# Substitutions in a minibinder against Lon protease

The target was Lon protease from Pseudomonadota, possibly a single domain of it.

Target sequence: MNAERSERIEIPALPLRDVVVYPHMVIPLFVGREKSIRCLEAAMDQDKKVLMVAQKDATMDEPGVNDLFSVGTVASILQMLKLPDGTVKVLVEGIQRARITTLADNGEHFSAQAEYLASTSIDEQEQEVMIRTAVNQFDGYIKLNKKIRRKS

Starting binder sequence: NRFYYRLLLFMLYILLKIAKENGDKELENDVKSLIREVKKDGERHIFYHLKKFISIVAIAMFRQ

Predicted starting complex, target first:
């Protein structure tokens, strides 16, 4: 059995400050960093896939290759919209977890070679993360809805 | 988990009210469907229901 055959993928990598993405989960991202926007554009020009990986320090504005964790989530870009202020609104769907084997900065954006990780069972800690994510999304929607209704 | 189940239903009913007030039929239908699934399953499949909740809200936020 050769479960570790050379099925490495090469994919643009997007640093995230504090968002956890699971397979089959749809989330919105609001991206303002120019390097991250170029990453998303590169993915859109290719197969619309991006490797999302957390920063070790969420407050860091310009993370380098050593400032990212080594496990992330491959996601598919469902929709991408460039806003007037230069930020990008993107809707992504998590596909599968992956381990980064090589991470490089090609001058435009991060590029990763990665290996897919097998699915694992869900534990209690992951359920707690999911409920926190749901509550934060709910709160964000409520706040957005109030802002719109008070615009007049 | 029973707490997560109750909290999820609470949030869904609030979203349902807001969807009706705003005339957002897509959100209303999605929320109604998920409420039905959650009540049918009880505490079973809570992780799946939470993922679906997050996705429904994400799509609604993106439309705004």

All structures and binding outcomes described here were computed, not measured.

## 1. Y4->H and A58->N

Binder Y4, in helix 1, packed against target I131, and binder A58, in helix 3, against target strand residues V26, I27 and P28. For this variant, predicted affinity improved, and it became the baseline. H4 added a hydrogen bond to target E128, while N58 bonded to target Q137 and the V26 backbone. Either new polar anchor could have contributed.

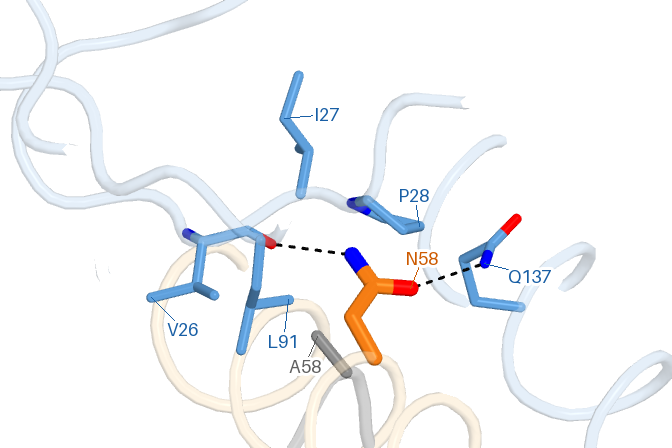
A58->N near target V26, P28 and Q137, with the old side chain gray, the new one orange and target residues blue. These views use one predicted model apiece and draw its polar contacts as dashes; only those that persist from model to model count as bonds in the text.

## 2. H4->Y, N22->E and K51->I

Binder H4 hydrogen-bonded to target E128, N22 to target N145 and R149, and K51 to the target P23 backbone. The variant was predicted to engage the target more tightly and became the baseline. Y4 gave up the E128 bond, and E22 kept the one to N145. I51 packed against target Y22, H24, M25 and M130, a largely nonpolar patch that plausibly suited isoleucine better than lysine.

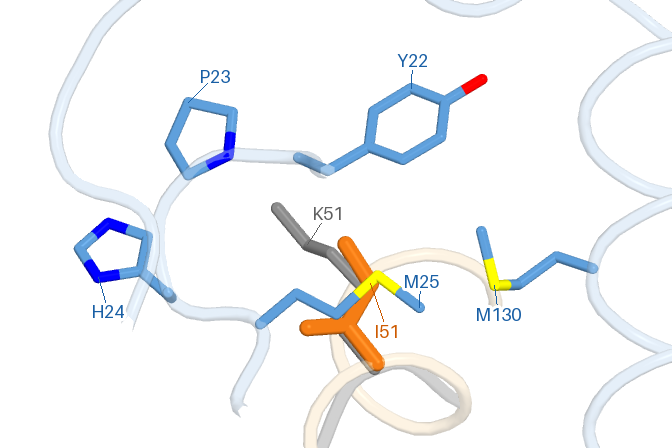
K51->I near target Y22, P23, H24, M25 and M130.

## 3. E22->L and M61->F

Binder E22 bonded to target N145, and M61 lay against target G140 and Y141. The computed verdict was reduced binding, so the baseline stood. L22 touched target I148, and F61 extended to target L144. The added nonpolar contact may not have repaid the lost hydrogen bond.

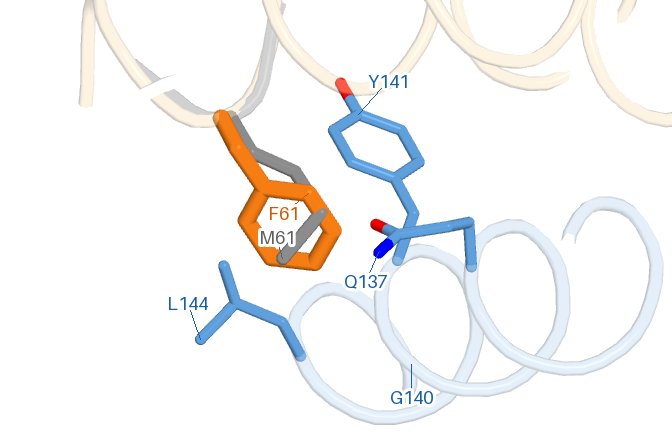
M61->F near target G140, Y141 and L144.

## 4. L15->Q and Y48->N

Binder L15, in helix 1, packed against target F138 and Y141, and Y48, in helix 3, against target H24. Modelling suggested far poorer binding, and neither substitution was kept. No reliable bound arrangement emerged. A polar amide facing two aromatic rings was a plausible cause, although Y48->N could also have contributed.

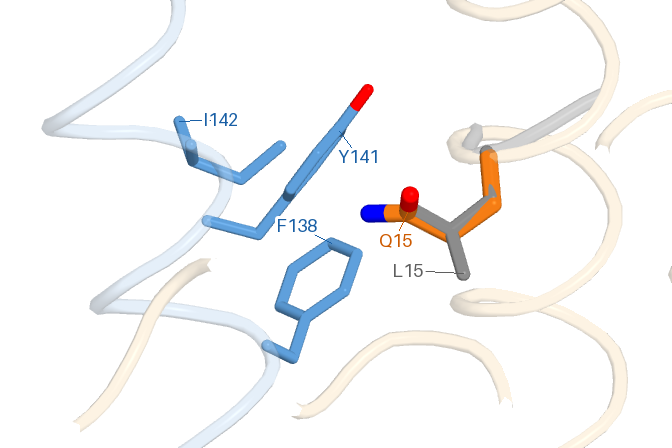
L15->Q near target F138, Y141 and I142, with the variant overlaid on the earlier pose.

## 5. L15->E, F47->Y, Y48->K and A60->M

Besides positions 15 and 48, this variant altered binder F47, which contacted target Y22, I122, E126, Q127 and M130, and binder A60, which grazed target Y141. It was predicted to bind far less readily and was discarded. Its placement was again uncertain. Burying a charge at position 15 may have been costly, but no substitution was isolated.

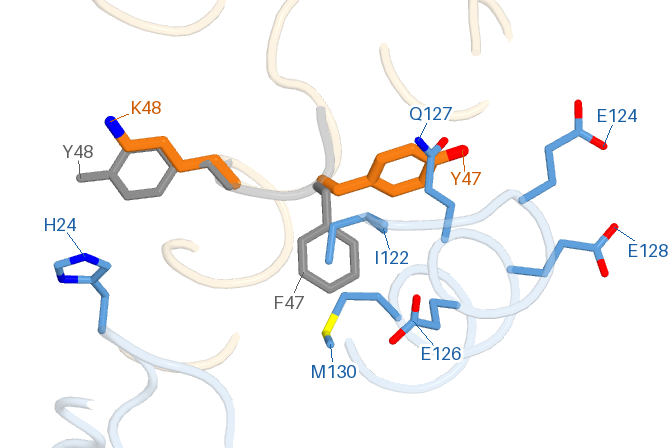
F47->Y and Y48->K near target H24, I122 and M130, with the variant overlaid on the earlier pose.

## 6. I14->R, F47->M and L50->Y

Binder I14 touched target F138, F47 lay between target Y22 and Q127, and L50 covered target M130 and I131. There was probably no real difference in predicted affinity, and the baseline stayed. R14 still touched F138. M47 lost target Y22, I122 and E126 but reached I131, while Y50 added target A134 and binder E22 formed a salt bridge with target R149. Gains and losses may have cancelled.

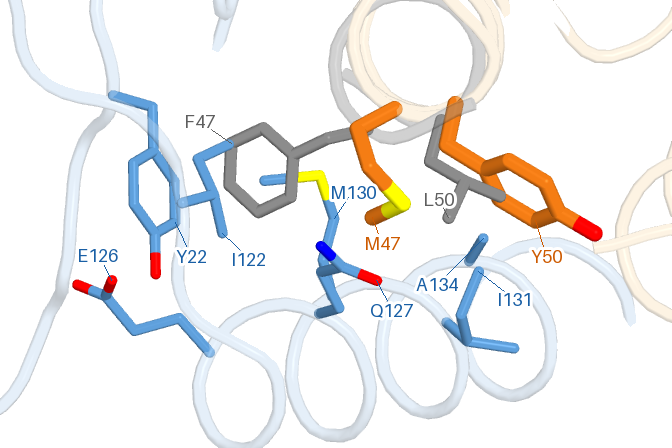
F47->M and L50->Y near target Q127, M130, I131 and A134.

## 7. I14->L, L15->A and I51->L

Binder I14 and L15 shared target F138, L15 also met Y141, and I51 occupied the patch around target M25. Predicted affinity declined sharply, and the variant was dropped. L14 kept F138, but A15 no longer reached Y141, and both L51 and binder Y48 lost target H24. Thinner packing at either site could explain the decline.

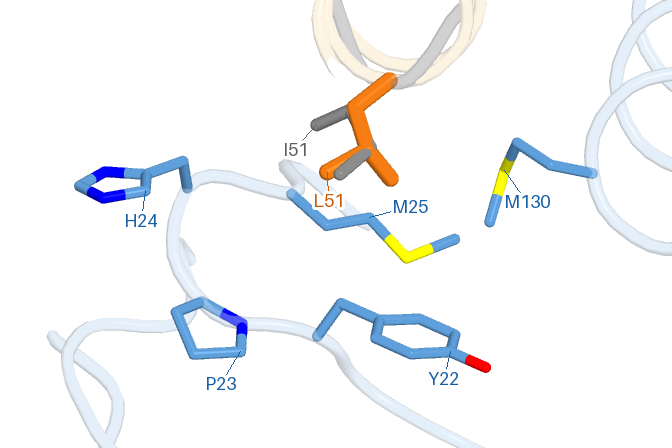
I51->L near target Y22, H24, M25 and M130.

## 8. F47->I and I59->W

Binder F47 covered the patch around target I122, and I59 rested on target V26. The binder bearing these substitutions was predicted to engage far less tightly than the baseline, which remained. I47 lost target Y22 and E126. W59 met target L91 instead of V26, and binder F62 lost target L81 and V90, suggesting that the bulky indole disturbed neighbouring packing.

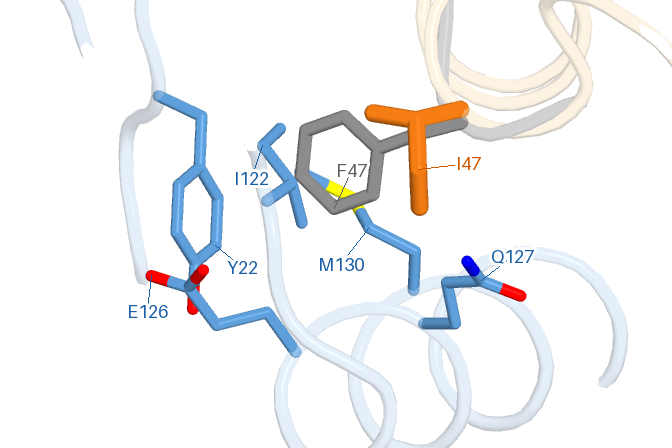
F47->I near target Y22, I122, E126 and M130.

## 9. N58->Y and A60->L

Binder N58 bridged target Q137 and the V26 backbone, whereas A60 only brushed target Y141. The computed verdict was greatly reduced binding, and neither change was retained. L60 packed against Y141, but Y58 lost the bridging hydrogen bonds, and binder F62 lost target Q79 and L81. The site at position 58 appeared to suit a compact amide better than a ring.

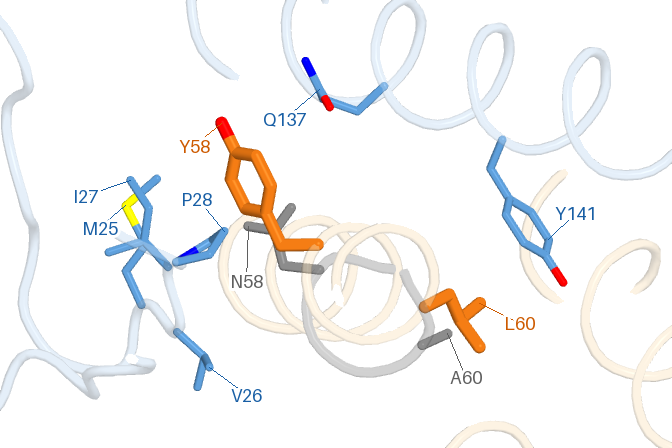
N58->Y and A60->L near target V26, P28, Q137 and Y141.

## 10. Y4->Q, E22->A, S55->Y and F62->Y

Binder Y4 touched target I131, E22 bonded to target N145, and S55 to the target V26 backbone. Binder F62 lay on target strand residues Q79, L81, K89, V90 and L91. Modelling suggested much poorer binding, leaving the baseline in place. Q4 bonded to target Q127, but A22 made no lasting contact, and neither Y55 nor binder N58 bonded to V26. Y62 bonded to Q79 yet lost L81, V90 and L91. Weaker anchoring on the strands was a likely contributor.

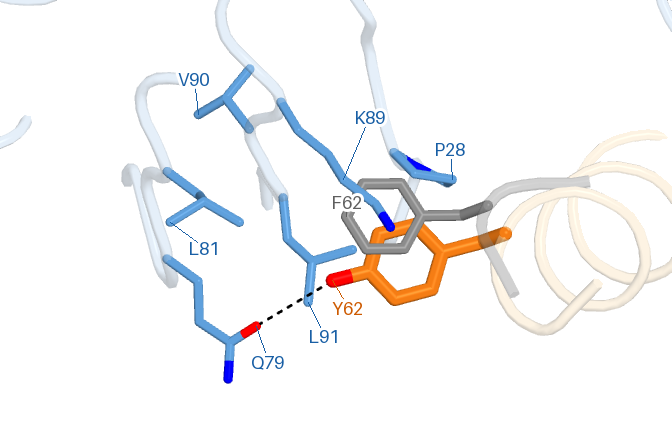
F62->Y near target P28, Q79, K89 and L91.

## 11. S55->K and F62->A

Binder S55 and F62 both held the target strands, at V26 and around K89 respectively. The variant was predicted to bind far less readily and was set aside. K55 touched V26 without the hydrogen bond, and A62 had no persistent contact. Removing the ring, the small hydrogen-bonding side chain or both probably loosened this end of helix 3.

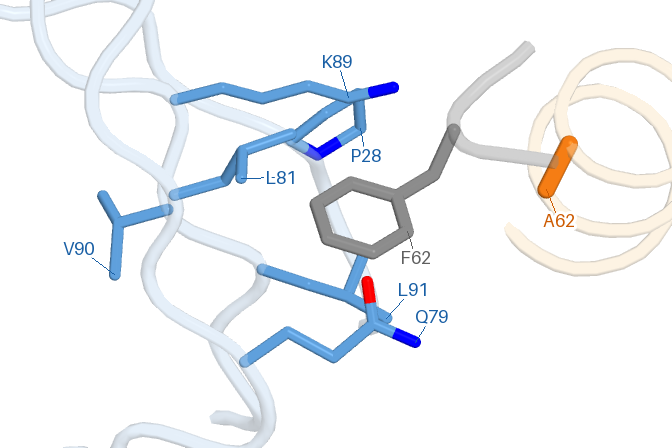
F62->A near target Q79, L81, K89, V90 and L91.

## 12. E22->D and I51->K

Binder E22 bonded to target N145, and I51 packed around target M25. The prediction was a probable loss in affinity, so the baseline held. D22 kept its bond and added a salt bridge to target R149. K51 regained the target P23 backbone but lost Y22 and H24. Together with variant 2, this pointed toward nonpolar packing at position 51, without isolating it.

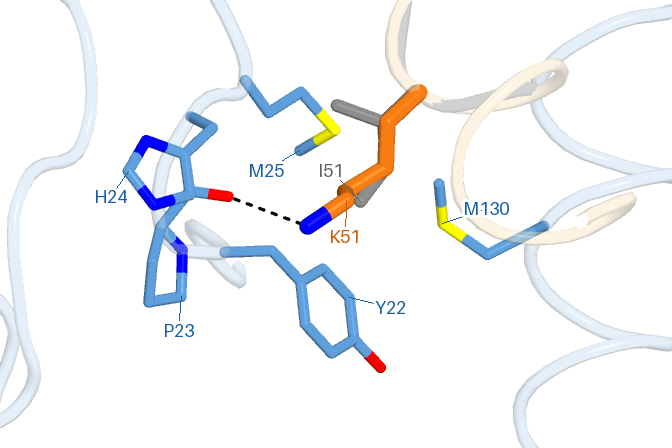
I51->K near target Y22, P23, H24 and M25.

## 13. Y4->L, L15->F and F53->L

Binder Y4 touched target I131, while L15 and F53 both met target F138, with F53 also on A134. Predicted affinity fell steeply, and the baseline was kept. L4 and F15 retained their partners, but L53 left A134 and F138 and only skimmed target Q137. Lost aromatic packing, or crowding by the rigid F15, may have been responsible.

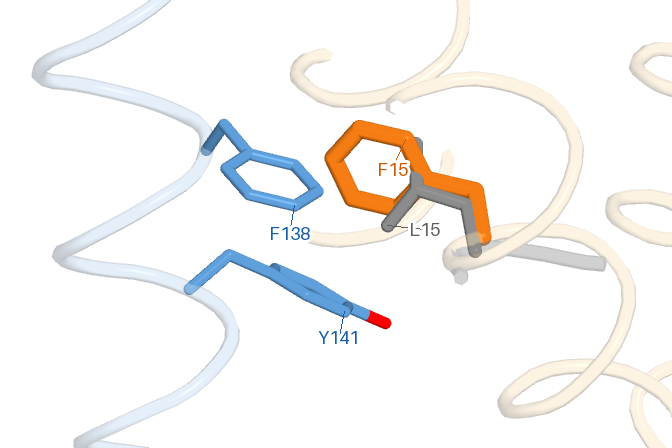
L15->F near target F138 and Y141.

## 14. L7->I and I14->F

In helix 1, binder L7 touched target I131 and I14 touched target F138. The variant was predicted to engage about as tightly as the baseline and was not adopted. I7 kept I131, and F14 additionally reached target I142. Together with variant 6, this suggested that position 14 tolerated varied side chains.

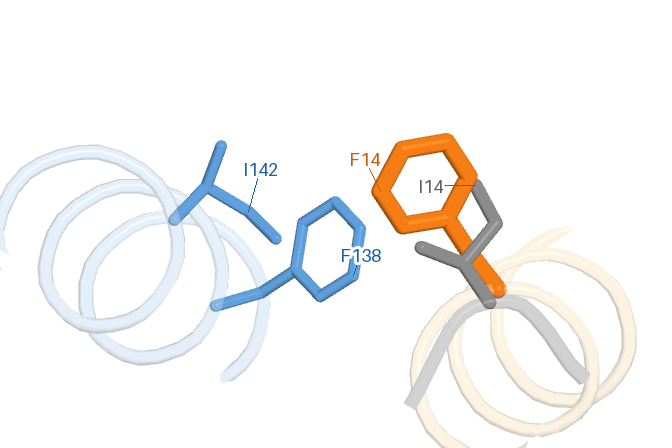
I14->F near target F138 and I142.

## 15. Y4->R, F47->L and F62->L

Binder Y4, F47 and F62 presented rings to target I131, the I122 patch and the strands, respectively. The computed verdict was greatly reduced binding, and the baseline stood. R4 gained a salt bridge to target E128 and a hydrogen bond to Q127. However, L47 kept only target I122 and M130, and L62 only target L91. The polar gains apparently could not offset the shrunken packing.

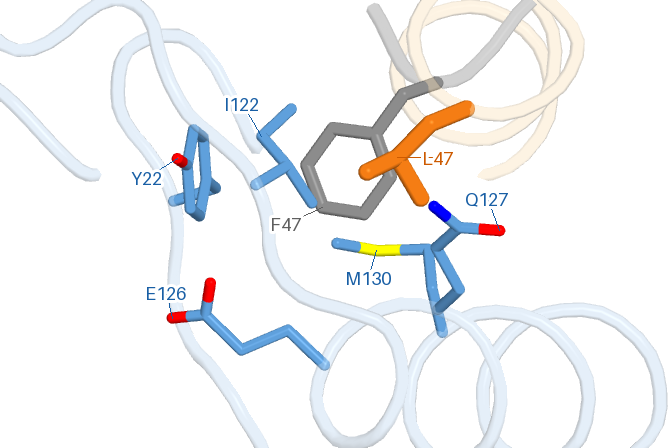
F47->L near target Y22, I122, Q127 and M130.

## 16. E22->S, F47->Y and N58->F

Binder E22 bonded to target N145 and N58 to target V26 and Q137, while F47 covered the target I122 patch. Modelling suggested far poorer binding, and the variant was discarded. S22 scarcely reached N145, and Y47 touched only target I122 and M130. F58 lost the bridging bonds as Y58 had, again suggesting that a ring fitted poorly there.

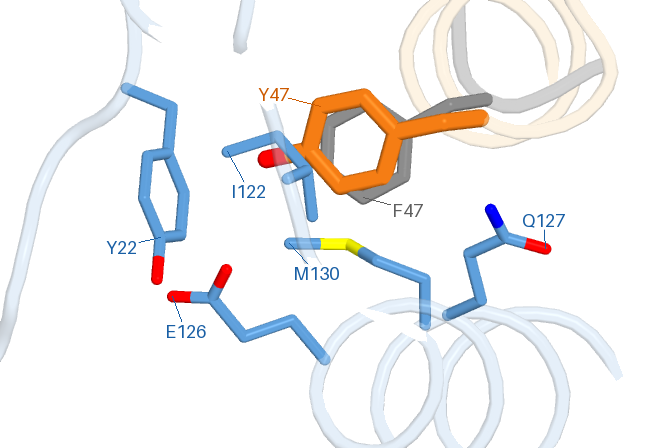
F47->Y near target Y22, I122, Q127 and M130.

## 17. L15->M, F47->Y, V57->E and F62->W

Binder L15 met target F138 and Y141, V57 met target Q137 and Y141, F47 covered the I122 patch, and F62 lay on the strands. The variant was predicted to bind more readily and became the baseline. M15 preserved its packing, Y47 lost only target Y22, and E57 added a hydrogen bond to Q137. W62 kept the strand packing, reached target P28 and bonded to Q79, although the backbone bond to target K89 was lost. The larger ring and new bonds plausibly helped, and Y47 was evidently tolerated in this setting.

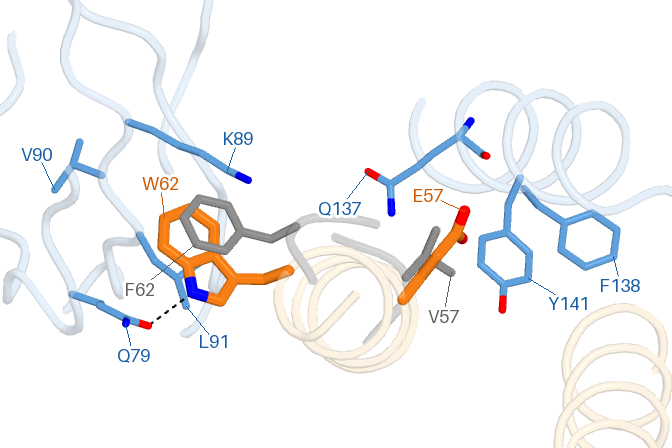
F62->W and V57->E near target Q79, K89, L91, Q137 and Y141.

## 18. L50->I and F53->Y

Binder L50 packed against target M130 and I131, and F53 against target F138. The prediction was a probable loss in affinity, and neither substitution was kept. I50 retained its partners and Y53 added target A134, but binder E57 lost its bond to target Q137. These small shifts did not clearly explain the result.

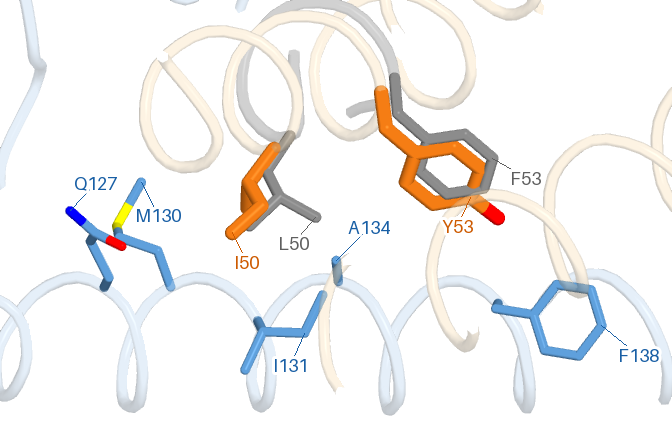
L50->I and F53->Y near target M130, I131, A134 and F138.

## Best design and what the target favors

Variant 17 was the best design, with a confidently modelled interface and far better predicted binding than the start. It carried L15->M, N22->E, F47->Y, K51->I, V57->E, A58->N and F62->W.

Final binder sequence: NRFYYRLLLFMLYIMLKIAKEEGDKELENDVKSLIREVKKDGERHIYYHLIKFISIENIAMWRQ

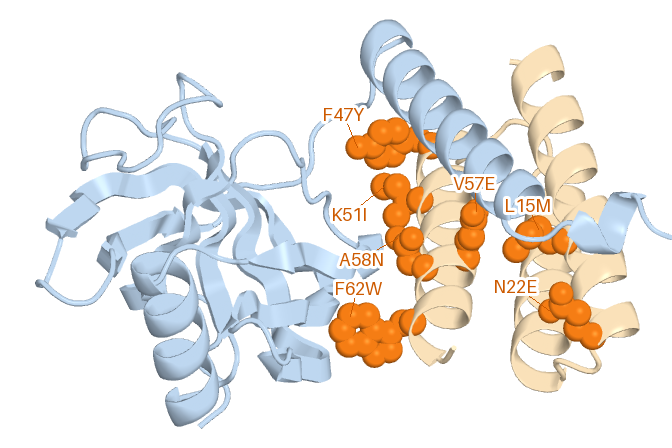
The final complex, with the target pale blue, the binder pale orange and side chains that differ from the start as orange spheres.

Because substitutions were always combined, preferences at single positions remained inferences. Along the target helix bearing I131, F138 and Y141, the predictions favored nonpolar packing from binder positions 7, 11, 15, 50, 53 and 54, with leucine or methionine at 15 and phenylalanine at 53. They also favored an aromatic ring at binder position 47, although methionine was tolerated alongside Y50, and isoleucine at 51 against target H24 and M25.

At the target strands, the predictions favored a large aromatic at binder position 62, with tryptophan in the best design. Compact S55 and N58 on the binder bonded to the target V26 backbone, while binder E57 and N58 engaged target Q137, and binder E22 reached target N145.

The predictions argued against polar, very small or aromatic residues at binder position 15, bulky residues at 55, 58 or 59, and smaller side chains at 62. Extra salt bridges at the edge of the interface did not appear to compensate for lost packing.